User: The target is the bacilliredoxin STH2395 from Symbiobacterium thermophilum: MDLHMFVPDFQAMREELTRLGFEELRTAEEVQEKLPTAKGVTLLAINSMCGCAGGIARPAAALALRQVKPDHLMTVFAGQDKEATAAARALFPQYPPSSPSFAVLKDGQAVAMIPRSQIEGSDPQTVAQRIVEAVQAARG

The starting binder is this nanobody, numbered sequentially along its chain: QLQLVESGGGLVQAGGSLRLSCTASGSTYNMGWFRQGPGKEREFVAYIRRIGGITYYADSVKGRFTISRDNAKNTLYLQMNSLKSEDTAVYYCAAETDPYGDYYVWGKGTRVTVSS

Reply: All the structures and the effects of every edit come from computed predictions rather than measurements.

User: Does Y104→D in the binder weaken its interaction with the target?

Reply: Yes, it is predicted to weaken the interaction. Neither the starting design nor the variant can be placed reliably on the target, so no contacts explain the drop. The starting design remains the current lead.

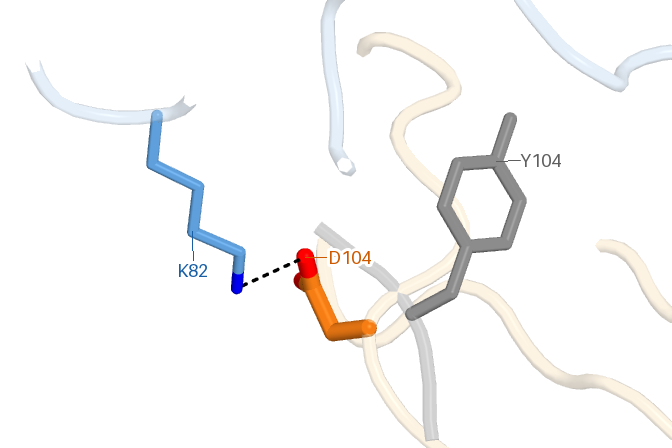
Y104→D near target K82, with the old binder laid onto the new pose, the old side chain gray, the new one orange and the target blue. Only one of the repeated predictions is pictured each time, with dashes for its possible hydrogen bonds; a bond that most other predictions lack is treated as absent in the text.

User: How would binding shift if the binder took on Y103→Q?

Reply: It would probably not shift. The modelled pose is uncertain with either tyrosine or the neutral, polar glutamine here, and the edit is not kept.

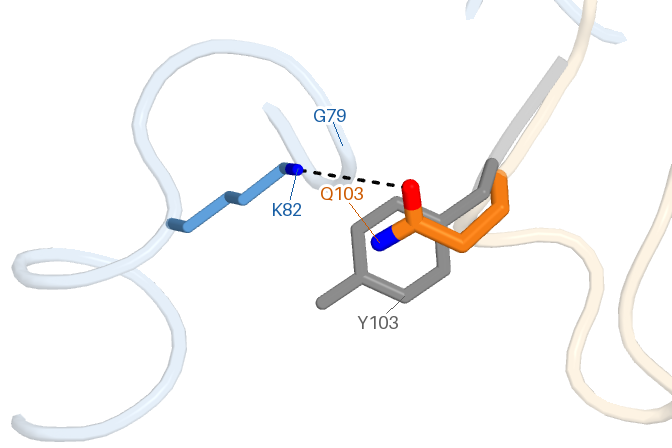
Binder edit Y103→Q with target G79 and K82.

User: Quick question: does Y103→E make the binder bind better?

Reply: Yes, predicted binding goes up. A well-defined pose now emerges, in which binder E103 forms a salt bridge with K82 on a target helix. Glutamine is nearly the same shape and brings no gain, so the negative charge is the likely cause. This design becomes the current lead.

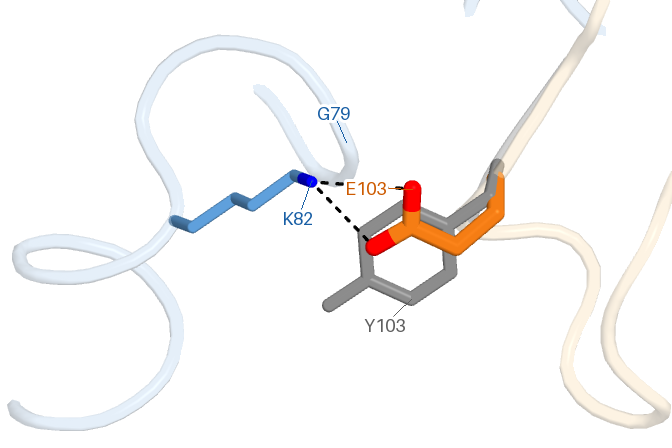
Binder edit Y103→E with target G79 and K82.

User: Does adding Y104→F weaken the interaction?

Reply: No, the predicted interaction is essentially unaffected. Binder Y104 rests against target M49 and C50 and hydrogen bonds to the C50 backbone. Phenylalanine keeps the packing but lacks the hydroxyl for that bond, which suggests the bond is dispensable. The current lead keeps Y104.

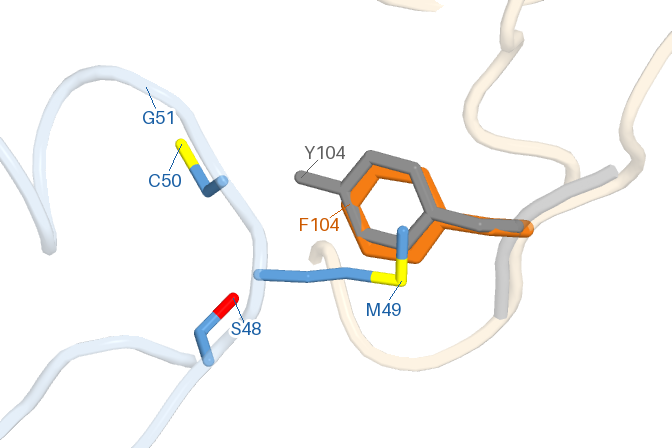
Binder edit Y104→F with target S48, M49, C50 and G51.

User: How would binding change with Y100→F?

Reply: It is predicted to stay about level. Binder Y100 lies against target P97, while its backbone hydrogen bonds to target S99. With phenylalanine the pose is too uncertain to tell whether those contacts survive. The edit is not carried forward.

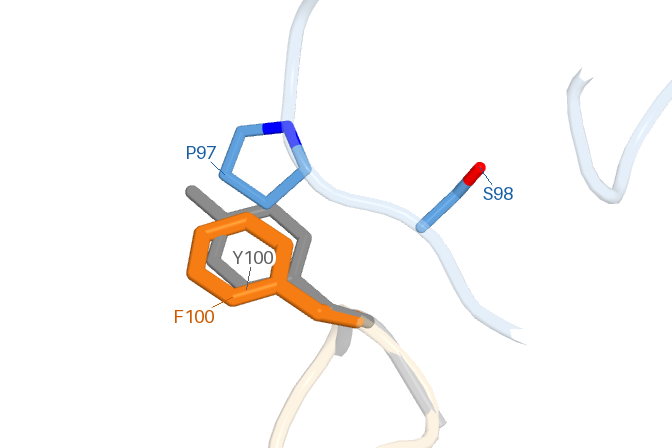
Binder edit Y100→F with target P97 and S98.

User: Does Y104→M make it bind the target better?

Reply: No, computed binding stays about the same. Methionine, flexible and hydrophobic, still touches target M49 but gives up the tyrosine's contacts with target C50. Elsewhere, binder Y47 loses contact with target C50, G51 and R116, while the backbones of binder P99 and G101 gain hydrogen bonds to target R116 and S48, respectively. These changes may offset each other, and the current lead stands.

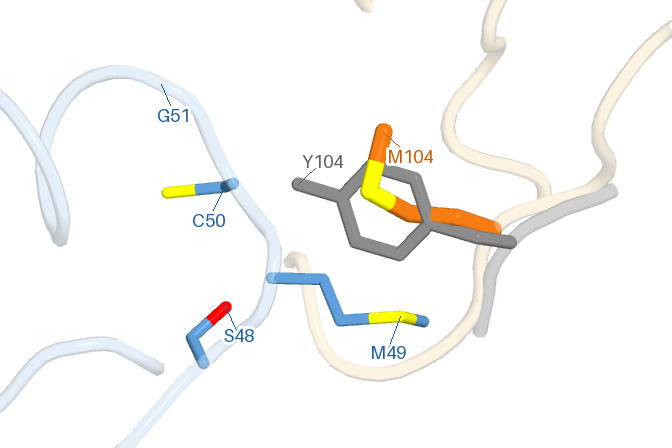
Binder edit Y104→M with target S48, M49, C50 and G51.

User: Does T97→I weaken the interaction?

Reply: No, the modelled interaction tightens slightly. Neither threonine nor isoleucine makes lasting contact with the target, so the effect is presumably indirect, perhaps through the shape of the binder's loop. Binder Y56 gains packing against target G51, as does binder E103 against target K82, while binder Y104 lets go of target C50. The current lead is now T97→I/Y103→E.

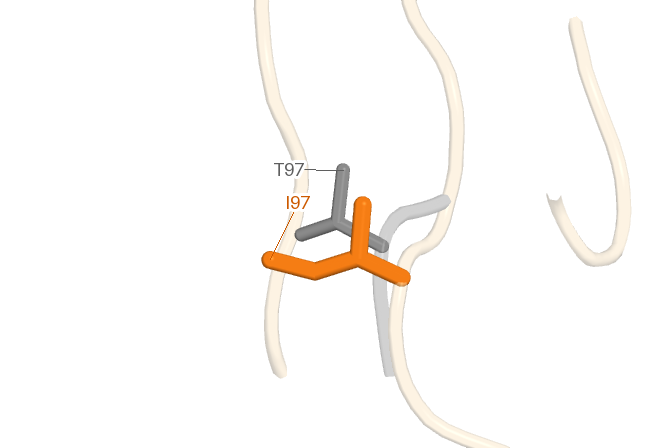
Binder edit T97→I, with no target residue near enough to draw.

User: How would binding shift if this new lead took on Y104→F?

Reply: It is expected to stay much the same. Either ring sits against target M49, although the pose moves. Binder Q1, D102 and K108 pick up target M5, A78 and H4, respectively, while binder E41, R42 and W106 lose contacts with target A12, F10 and P8. The hydroxyl again looks unnecessary, but the edit is not kept.

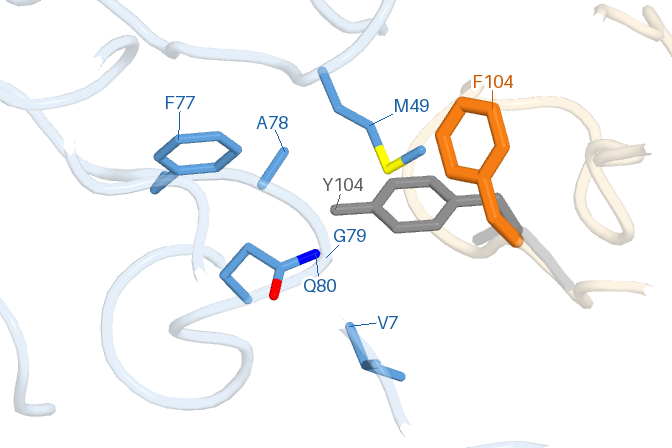
Binder edit Y104→F with target V7, M49 and F77 through Q80.

User: Does D102→A improve binding?

Reply: No, it is predicted to bind far worse. Binder D102 forms a salt bridge with target R89 and a hydrogen bond with target S99. Alanine's methyl group can do neither, and the variant has no dependable pose. The carboxylate therefore looks like an anchor, and the current lead retains it.

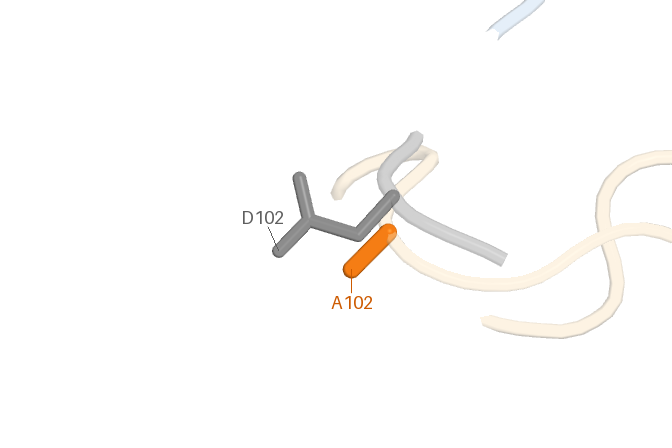
Binder edit D102→A, with the old binder laid onto the new pose and no target residue near enough to draw.

User: Does Y104→D weaken the current lead's interaction with the target?

Reply: Yes, the predicted interaction weakens. Binder Y104 leans on target M49, whereas with aspartate the binder's placement becomes uncertain. A short, charged side chain is probably a poor partner for that hydrophobic methionine. Y104 stays.

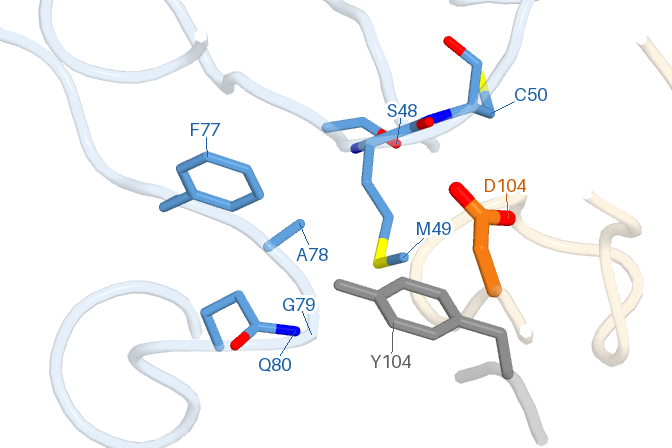
Binder edit Y104→D with target S48 through C50 and F77 through Q80.

User: What would Y100→F do to binding now that I97 is present?

Reply: Predicted binding hardly moves. This time the pose is clear: binder F100 keeps the packing against target P97 and the backbone hydrogen bonding to target S99, and binder Y56 gains contact with target E120. The ring seems sufficient without its hydroxyl, but the current lead is unchanged.

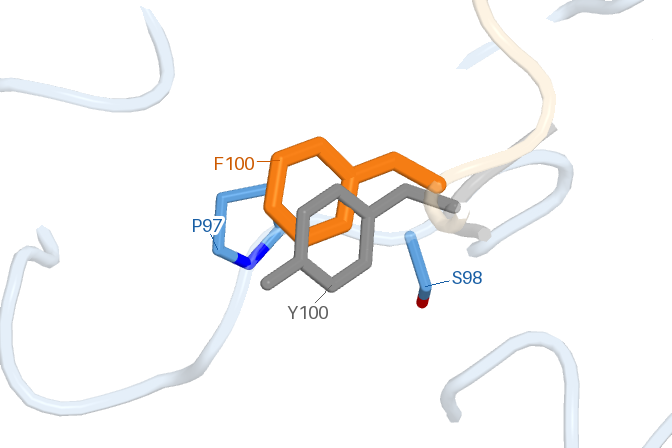
Binder edit Y100→F with target P97 and S98.

User: Does Y104→M make the current lead bind better?

Reply: No, it is predicted to bind worse. Methionine reaches target C50 as well as M49, which the tyrosine already touches, but the pose shifts. Binder F34 and R42 lose their packing against target M49 and F10, respectively. Binder E41 loses its hydrogen bond to the target A12 backbone and comes near the like charge of target D9.

These costs may outweigh new hydrogen bonds from binder Y56 and G101. The same edit is neutral before T97→I, so tolerance for methionine appears to depend on the rest of the loop. It is not kept.

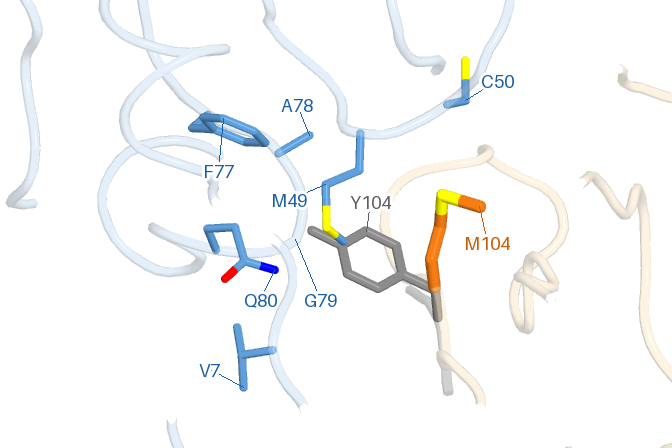
Binder edit Y104→M with target V7, M49, C50 and F77 through Q80.

User: Does E96→A weaken the interaction?

Reply: Probably, though the prediction leaves some doubt. Binder E96 forms a salt bridge with target R116, while alanine has no consistent target contact. Binder Y47 also loses its hydrogen bond to that arginine, and binder E41 approaches the like charge of target E15. Losing the charge pair is a plausible cause, and the current lead keeps E96.

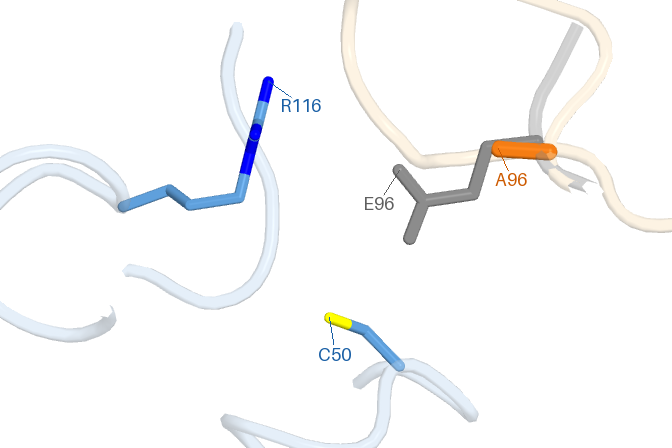
Binder edit E96→A with target C50 and R116.

User: How would binding shift if the binder took on N30→D?

Reply: It is predicted to strengthen greatly. Binder N30 only grazes target R116 and E120. Aspartate is similar in size but charged, and it forms a salt bridge with R116 that apparently outweighs having the negative E120 nearby.

Elsewhere, binder Y104 gains a hydrogen bond to target S48, binder E41 replaces R42 against target F10, and binder Y47 loses its hydrogen bond to target R116. The current lead becomes N30→D/T97→I/Y103→E.

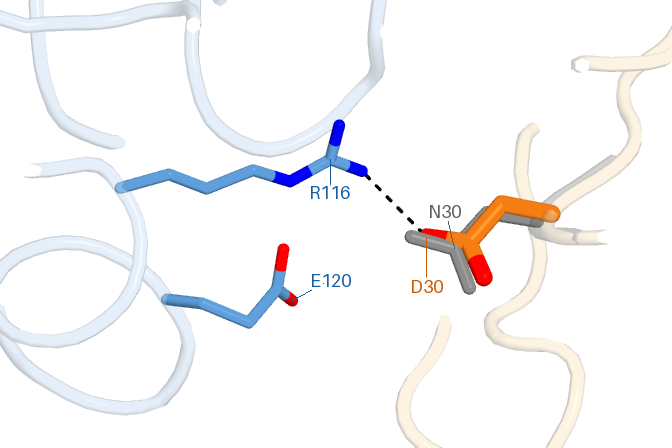
Binder edit N30→D with target R116 and E120.

User: Quick question: does Y100→E make it bind better?

Reply: No, computed binding is far worse. Glutamate keeps the tyrosine's contact with target P97 and its backbone hydrogen bonds to target S99, so the local contacts alone do not explain the drop. A ring may cover proline better than a carboxylate, which is costly to withdraw from water. Farther away, binder F34 and E41 lose their packing against target F10. The current lead keeps Y100.

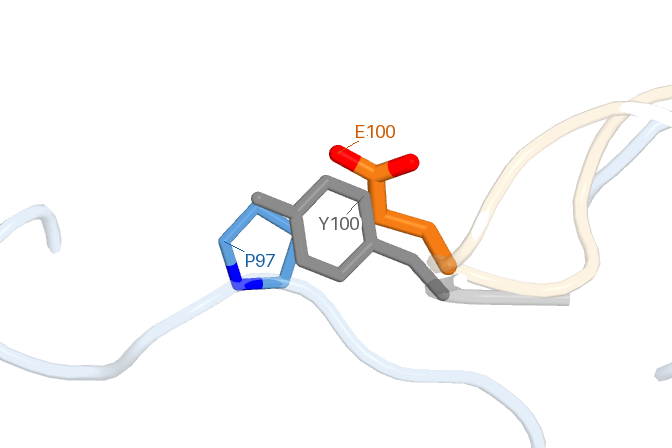
Binder edit Y100→E with target P97.

User: Does Y100→D weaken the interaction?

Reply: Yes, the predicted interaction weakens sharply. The contacts with target P97 and S99 again persist, but binder E41 loses its hold on target F10 and Q11, and binder R49 comes close to the like charge of target R116. With phenylalanine tolerated and both acids costly, this position seems to prefer an aromatic ring to a negative charge. The edit is dropped.

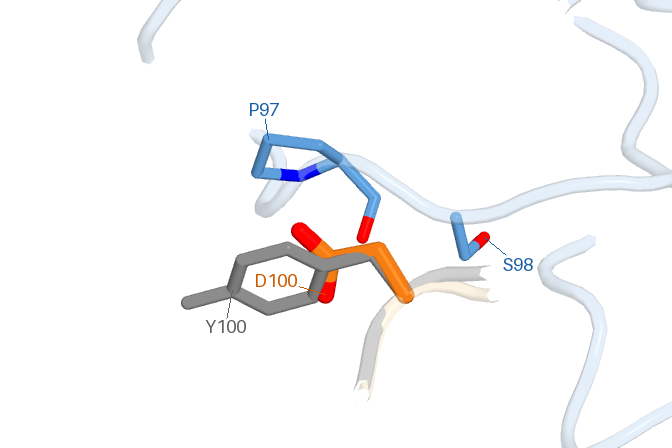
Binder edit Y100→D with target P97 and S98.

User: Which design comes out best overall?

Reply: N30→D/T97→I/Y103→E has a confidently modelled interface and is predicted to bind far better than the start. Its sequence is: QLQLVESGGGLVQAGGSLRLSCTASGSTYDMGWFRQGPGKEREFVAYIRRIGGITYYADSVKGRFTISRDNAKNTLYLQMNSLKSEDTAVYYCAAEIDPYGDEYVWGKGTRVTVSS

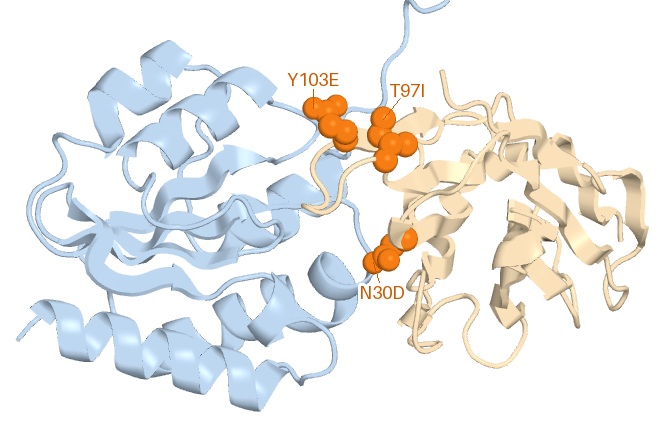
The whole final complex, with the target pale blue, the binder pale orange and the side chains that differ from the start as orange spheres.

User: What does this target want from a binder?

Reply: The predictions favor acidic side chains facing the target's basic ones: binder D30 and probably E96 at target R116, binder D102 at target R89, and binder E103 at target K82. At binder positions 30 and 103, neutral amides of similar shape fall short of the acids.

They also favor aromatic rings at binder position 100, against target P97, and position 104, against target M49, with tyrosine and phenylalanine about equal. Binder I97 helps slightly, apparently indirectly. Binder F34 and W106 cover target F10 and M49, and binder F44, Y47 and Y56 gather around target G51, though no trial tests those positions.

The predictions argue against removing the acid at binder position 102, and probably 96, and against methionine at 104 once I97 is present. They also disfavor acids at binder positions 100 and 104: negative charge appears to help where it meets a positive partner, and to hurt where it replaces a ring on a nonpolar patch of the target.